Interviewer: Which surface of the target does this binder cover?

Designer: The target is a BLUF domain-containing protein from Flavobacteriaceae. The binder, a nanobody, covers a hydrophobic helical stretch near its C-terminus and the neighbouring strands and loops, which carry several charges. All structures and binding effects here are computed, not measured.

Interviewer: Here are the sequences, numbered sequentially along each chain, without antibody numbering.

Target: MIHTICYTSKTNNLSKEAVEAIFAKTYTNNSLKNITGILLHGMDDFFQVLEGPEDVIVPLFEDVICKDERHSDIFTIINKPKPKALFANYSSTFNIVRNADQLENLKLYLRANKESTTAEKMQRLLEPFLIVL

Starting nanobody: QVQLQESGGGLVQAGGSLRLSCAASGSVSSLYLVGWYRQAPGKQRELVAHSYLSGFTIYADSVKGRFTISRDNAKNTVYLQMNSLKPEDTAVYYCNALILTTSGDKGKYWGQGTQVTVSS

Co-folded model of the target and the binder:
Amino acid sequence: MIHTICYTSKTNNLSKEAVEAIFAKTYTNNSLKNITGILLHGMDDFFQVLEGPEDVIVPLFEDVICKDERHSDIFTIINKPKPKALFANYSSTFNIVRNADQLENLKLYLRANKESTTAEKMQRLLEPFLIVL
Amino acid sequence: QVQLQESGGGLVQAGGSLRLSCAASGSVSSLYLVGWYRQAPGKQRELVAHSYLSGFTIYADSVKGRFTISRDNAKNTVYLQMNSLKPEDTAVYYCNALILTTSGDKGKYWGQGTQVTVSS
Repeated sequence: MIHTICYTSKTNNLSKEAVEAIFAKTYTNNSLKNITGILLHGMDDFFQVLEGPEDVIVPLFEDVICKDERHSDIFTIINKPKPKALFANYSSTFNIVRNADQLENLKLYLRANKESTTAEKMQRLLEPFLIVL
Repeated sequence: QVQLQESGGGLVQAGGSLRLSCAASGSVSSLYLVGWYRQAPGKQRELVAHSYLSGFTIYADSVKGRFTISRDNAKNTVYLQMNSLKPEDTAVYYCNALILTTSGDKGKYWGQGTQVTVSS
């Protein structure tokens, strides 16, 4: 079983430099811990999916992500075990989505994985990011 | 200039209902993502509900089954129907929207809030 957390949050005018610093640190730390998933930022929102062992994912979310003052209004959409990681075949590392082309590639991947309930929810939740990126 | 204005708050007894409205005015072409948030004294603001342009909606677990978000795109207005109200629903309620302006710009806007007080 792979633990999956999917959440959205608000950053309230975080600078581009601060967002890039978060992206770089998240990519490095999550890839080193064999966490798969995505992080994206559009205007004043984060959207993130984290996949991995429960004893890695849950403490990361509760003790680090939820306590990070750089974002607020954290809303958890998924927080439970899943049969498999949705992003296992997407990339060998954690993924940062920075632009419209990368977001379009993510959409194509989710469409190819429609049987996943995580993929179905993500397609709907990505709507505002498709508008702003 | 785009502005969001909430209305419909007030004092209500536990078990009662209120309907909040959020009207977008000014150079508004379209509403995309719309949400209701609330903040109780001494607490962090929290999401109550989102309405996506596609018609998809999400709700916080604490309000699911009691609150319904809806919209009237012709009037650029979003509603929150709140049923079976509880004292813990007491908060200032804010709307937030991703708006396309008539000049083609996109922005996120917040209303000033409306107080909801639920007495026991």

The first step makes the nanobody mutations Y32R, L33E and Y52I. What's the predicted effect on binding?

Designer: Strongly negative. Originally, the binder's Tyr32 rests against target Ile131, Leu33 against Pro128, and Tyr52 against Leu125, Glu127 and Pro128. The variant has no reliable placement, perhaps because two charges now face a greasy patch. The start remains the running best.

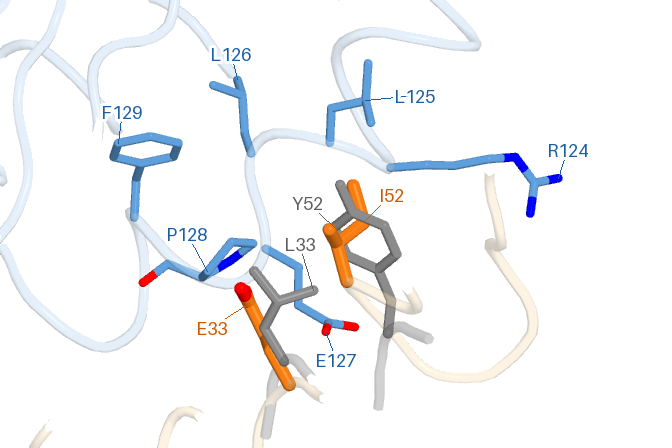
Y52I and L33E overlaid on the earlier pose near target Leu125, Glu127 and Pro128, with old side chains gray, new ones orange and target residues blue. Dashes in these pictures mark polar contacts in a single prediction; a bond that most other predictions lack is treated as absent in the text.

Interviewer: Do Y32R, Y52R and L53K reduce binding?

Designer: Yes, the predicted drop is large. The binder's Leu53 has a backbone hydrogen bond to target Glu127, and positive charges might seem to suit that acid. But both tyrosines cover nonpolar residues, and without them no convincing complex emerges.

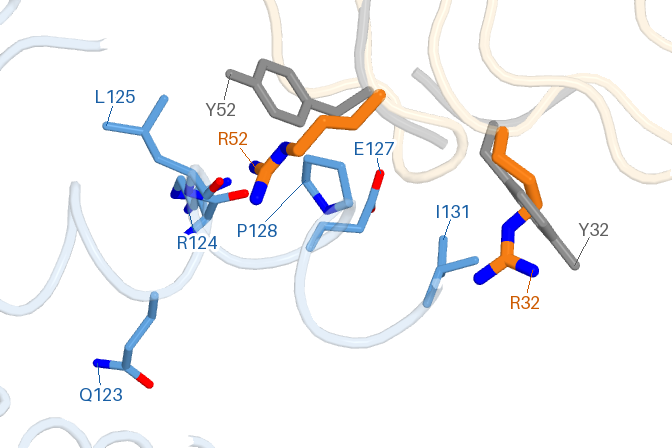
Y52R and Y32R overlaid on the earlier pose near target Glu127, Pro128 and Ile131.

Interviewer: Is Y52D with L53W favourable or unfavourable?

Designer: Very unfavourable in the prediction, with the pose unresolved. Aspartate would remove the binder's ring from target Leu125 and Pro128 and put an acid near Glu127, though the bulky tryptophan could also be responsible.

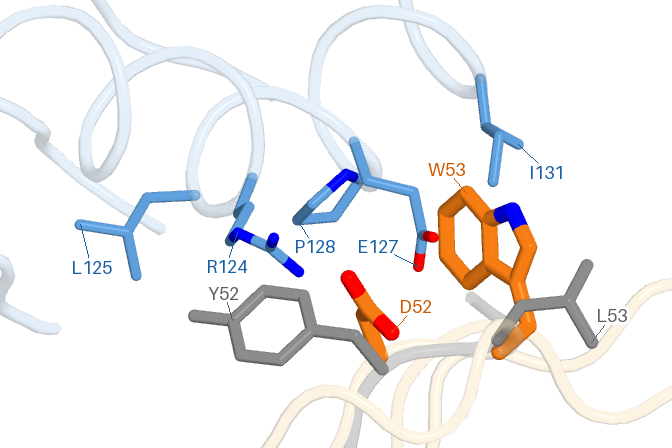
Y52D and L53W overlaid on the earlier pose near target Leu125, Glu127 and Pro128.

Interviewer: What's the effect of N96E and L98W in CDR3?

Designer: Positive, as modelled. The binder's Asn96 hydrogen-bonds to target Lys10, whereas Glu96 forms a salt bridge with it, despite the like charge of Asp45 nearby. Binder Trp98 keeps leucine's contacts with target Met43, Pro128 and Val132, trading Ile131 for Asp45 and Phe129. Charge pairing and fuller packing plausibly outweigh the loss of CDR2's backbone hydrogen bonds to target Glu127. This becomes the running best.

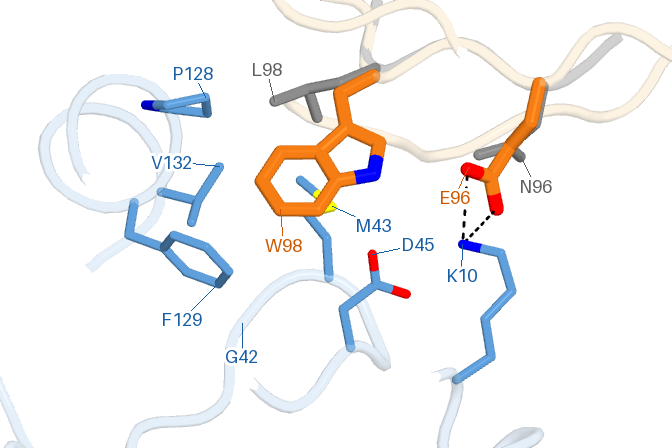
L98W and N96E among target Lys10, Met43, Asp45, Pro128, Phe129 and Val132.

Interviewer: On that design, do S54R, I58N and W98L reduce binding?

Designer: Yes, sharply, by prediction. Binder Arg54 gains a salt bridge to target Glu127, which serine only grazes. But Asn58 keeps just target Phe75, losing Ile77 and Leu125, and Leu98 reaches only Val132. The new charge pair apparently cannot repay the lost packing.

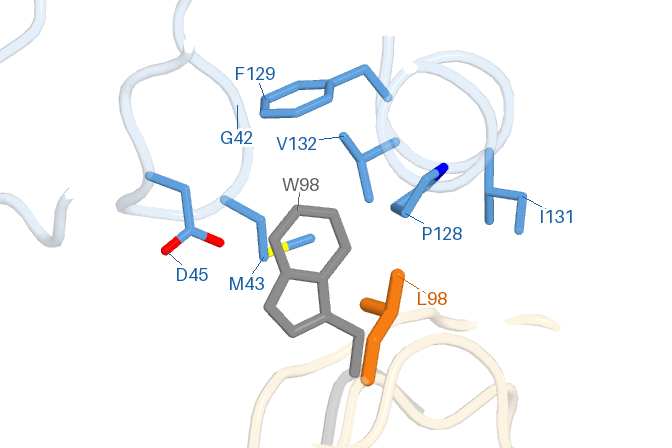
W98L beside target Met43, Pro128, Phe129 and Val132.

Interviewer: Are Y32R and I58L favourable?

Designer: They are computed to be highly unfavourable, with no dependable pose. In the running best, Tyr32 covers target Pro128, Ile131 and Val132, while Ile58 meets Phe75, Ile77 and Leu125. I suspect the charged arginine, but leucine's different branching may matter too.

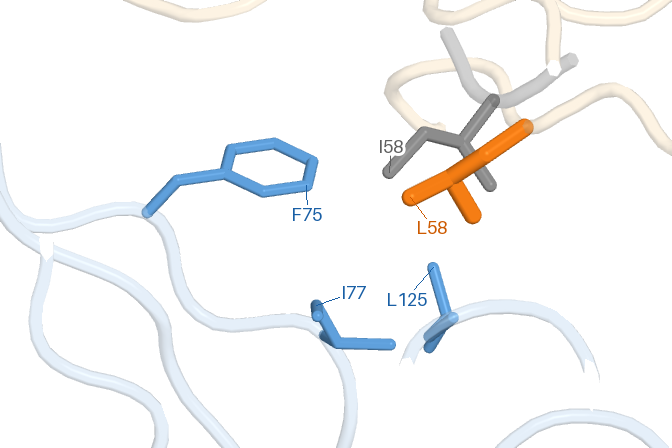
I58L near target Phe75, Ile77 and Leu125.

Interviewer: What's the effect of W98M and K106I?

Designer: Strongly negative, the prediction says. Binder Met98 picks up target Ile131 but loses Asp45 and Phe129, while position 106 shifts from Ile131 to Met43. CDR2 regains its backbone bonds to target Glu127, yet that is not enough. A flexible methionine may fill the site less well than tryptophan.

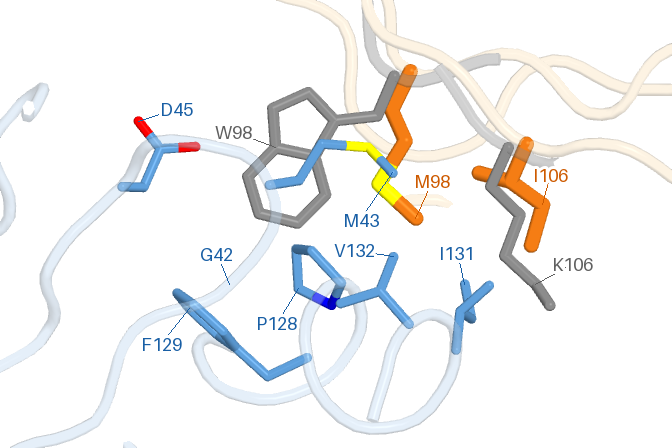
W98M and K106I near target Met43, Phe129, Ile131 and Val132.

Interviewer: Do Y52H and K108R reduce binding?

Designer: Yes, the expected loss is large. Binder Lys108 forms a salt bridge with target Asp45 and hydrogen-bonds to the Met43 backbone. Arginine keeps the charge but changes the geometry, and histidine offers target Leu125 and Pro128 a smaller, more polar ring than Tyr52. The pose becomes too uncertain to separate these explanations.

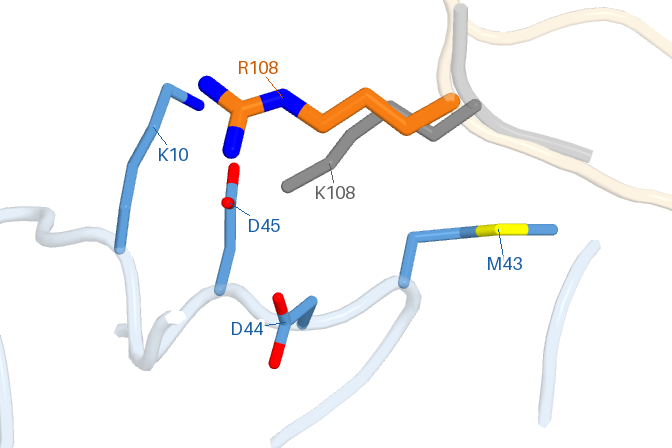
K108R overlaid on the earlier pose near target Lys10, Met43, Asp44 and Asp45.

Interviewer: Is F56D with G107W favourable or unfavourable?

Designer: Heavily unfavourable in the model, with no trustworthy arrangement. Binder Phe56 lies along target Lys121, Arg124 and Leu125, so aspartate would complement the charges but sacrifice nonpolar cover. Binder Gly107 only brushes target Met43, and tryptophan might strain that loop.

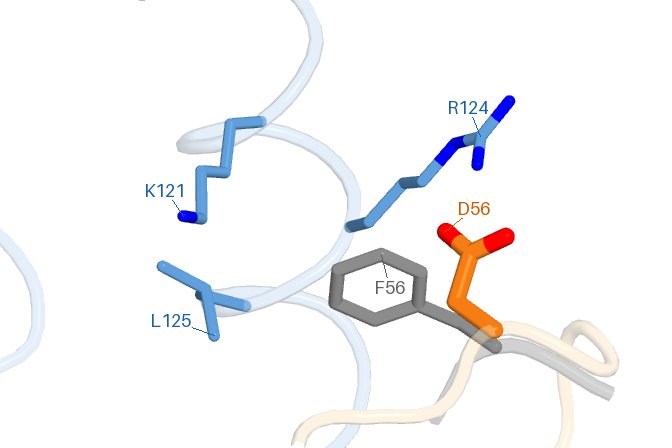
F56D overlaid on the earlier pose near target Lys121, Arg124 and Leu125.

Interviewer: What's the effect of Y32F and I58V?

Designer: Predicted positive. Binder Phe32 keeps target Pro128, Ile131 and Val132, so the hydroxyl seems dispensable on this nonpolar patch. Val58 retains only target Phe75, while binder Tyr52 gains Arg124. The contacts don't clearly explain the improvement, but both mutations join the running best.

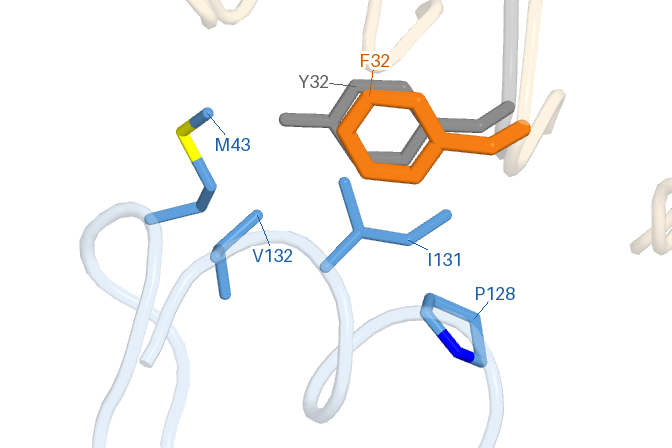
Y32F near target Pro128, Ile131 and Val132.

Interviewer: Do F32L, V58P and K106Y then reduce binding?

Designer: Yes, greatly, according to the prediction, and no credible pose remains. They disturb the binder's contacts with target Pro128, Ile131, Val132 and Phe75 at once. Proline could also distort the CDR2 backbone.

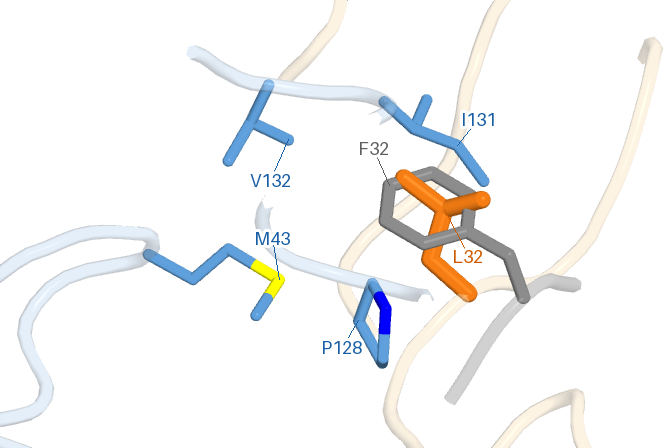
F32L near target Pro128, Ile131 and Val132.

Interviewer: Are Y52W, S54N and G107Y favourable?

Designer: They are predicted to be very unfavourable. Binder Trp52 and Asn54 add hydrogen bonds to the target backbone at Leu125 and Arg124 respectively, although position 52 stops packing against Arg124. Tyr107, like glycine, only skims target Met43. These contacts don't account for so large a loss.

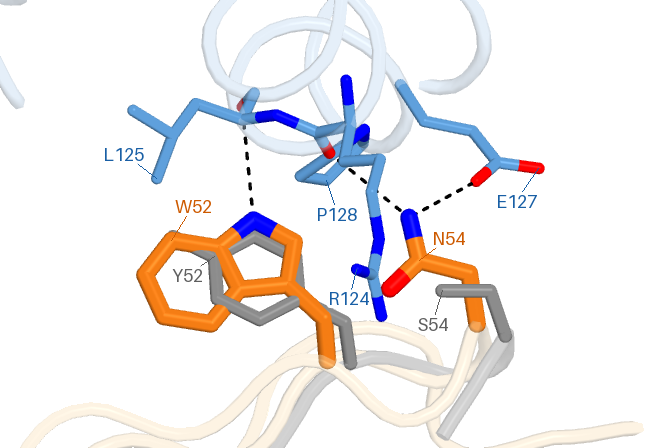
Y52W and S54N beside target Arg124, Leu125, Glu127 and Pro128.

Interviewer: What's the effect of F32L with L33Y?

Designer: Strongly negative, as computed. Binder Leu32 holds only target Ile131, and Tyr33 makes no lasting contact, so both let go of Pro128. Binder Ser54 also loses its hydrogen bond to target Glu127. Thinner cover of the helix probably hurts.

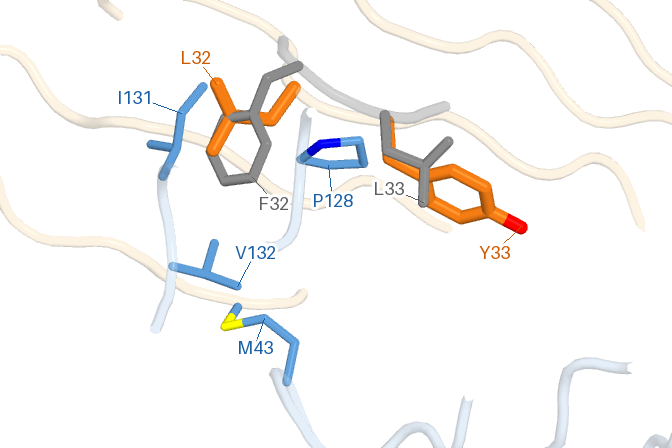
F32L and L33Y near target Pro128, Ile131 and Val132.

Interviewer: Does F32L with K106N reduce binding?

Designer: Yes, with a plain but smaller predicted loss. Binder Leu32 again gives up target Pro128 and Val132, while Asn106 trades Ile131 for Met43 and Val132. The recurring retreat suggests that position 32 benefits from a ring's breadth.

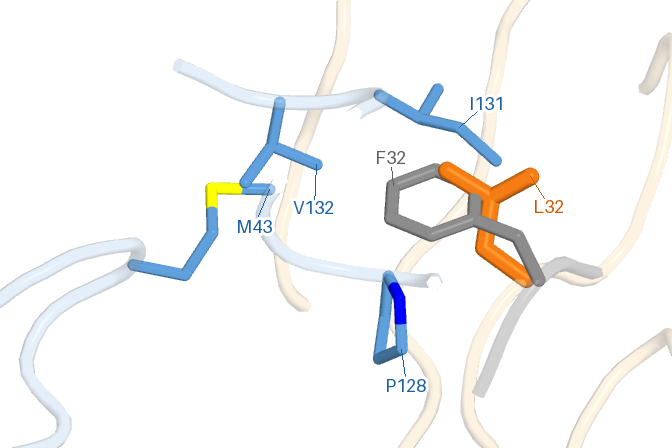
F32L beside target Met43, Pro128, Ile131 and Val132.

Interviewer: Are L53I, F56L and Y59F favourable or unfavourable?

Designer: Favourable, by prediction. Binder Leu56 keeps target Arg124 and Leu125 but releases Lys121. Ile53 comes into light contact with target Glu127, and Phe59, like tyrosine, hardly reaches Phe75. Binder Ser54 switches its hydrogen bond from target Glu127 to Arg124, and Val58 gains Ile77. CDR2 may sit better, though no single mutation can be credited. All three are kept.

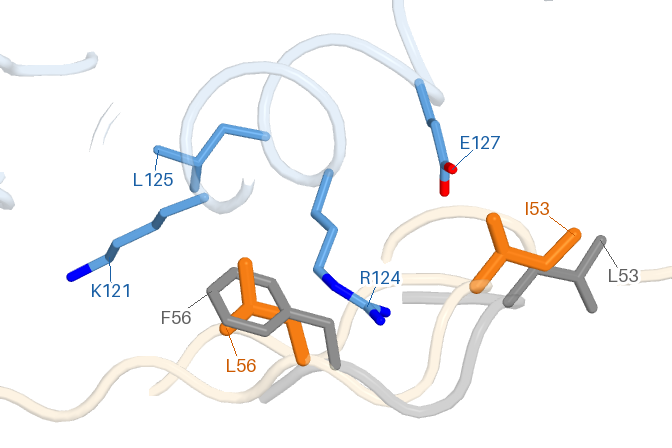
F56L and L53I near target Lys121, Arg124, Leu125 and Glu127.

Interviewer: Which design is best overall?

Designer: That one, carrying Y32F, L53I, F56L, I58V, Y59F, N96E and L98W. Its modelled interface is confident, and it is predicted to bind far better than the start.

Final nanobody: QVQLQESGGGLVQAGGSLRLSCAASGSVSSLFLVGWYRQAPGKQRELVAHSYISGLTVFADSVKGRFTISRDNAKNTVYLQMNSLKPEDTAVYYCEAWILTTSGDKGKYWGQGTQVTVSS

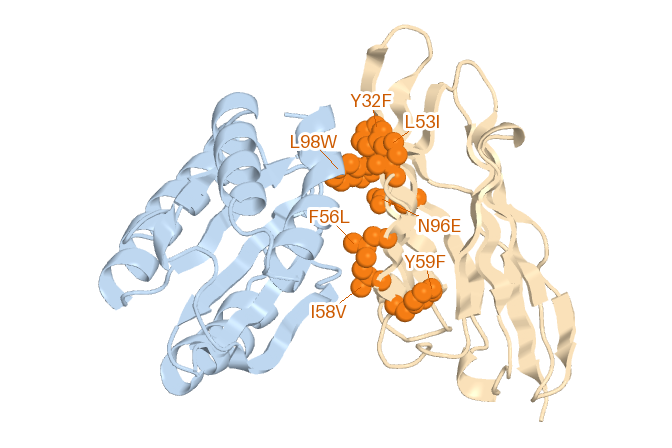
The final complex, with the target pale blue, the binder pale orange and side chains that differ from the start as orange spheres.

Interviewer: So what does this target want from a binder?

Designer: The predictions favour nonpolar cover for its helix: the binder's Phe32, Leu33, Tyr52 and Trp98 around target Pro128, with Trp98 also reaching Met43 and Phe129. Modest hydrophobic side chains suit binder position 56, by target Arg124 and Leu125, and position 58, by Phe75 and Ile77. Charges belong where they have partners: binder Glu96 with target Lys10, Lys108 with Asp45, and Arg45 with Asp73.

They disfavour charges at binder positions 32, 33, 52 and 56, replacing Tyr52, shrinking Phe32 or Trp98, and adding bulk at Gly107. Every step combines mutations, so these are inferences, but extra polar bonds repeatedly fail to rescue designs that give up packing.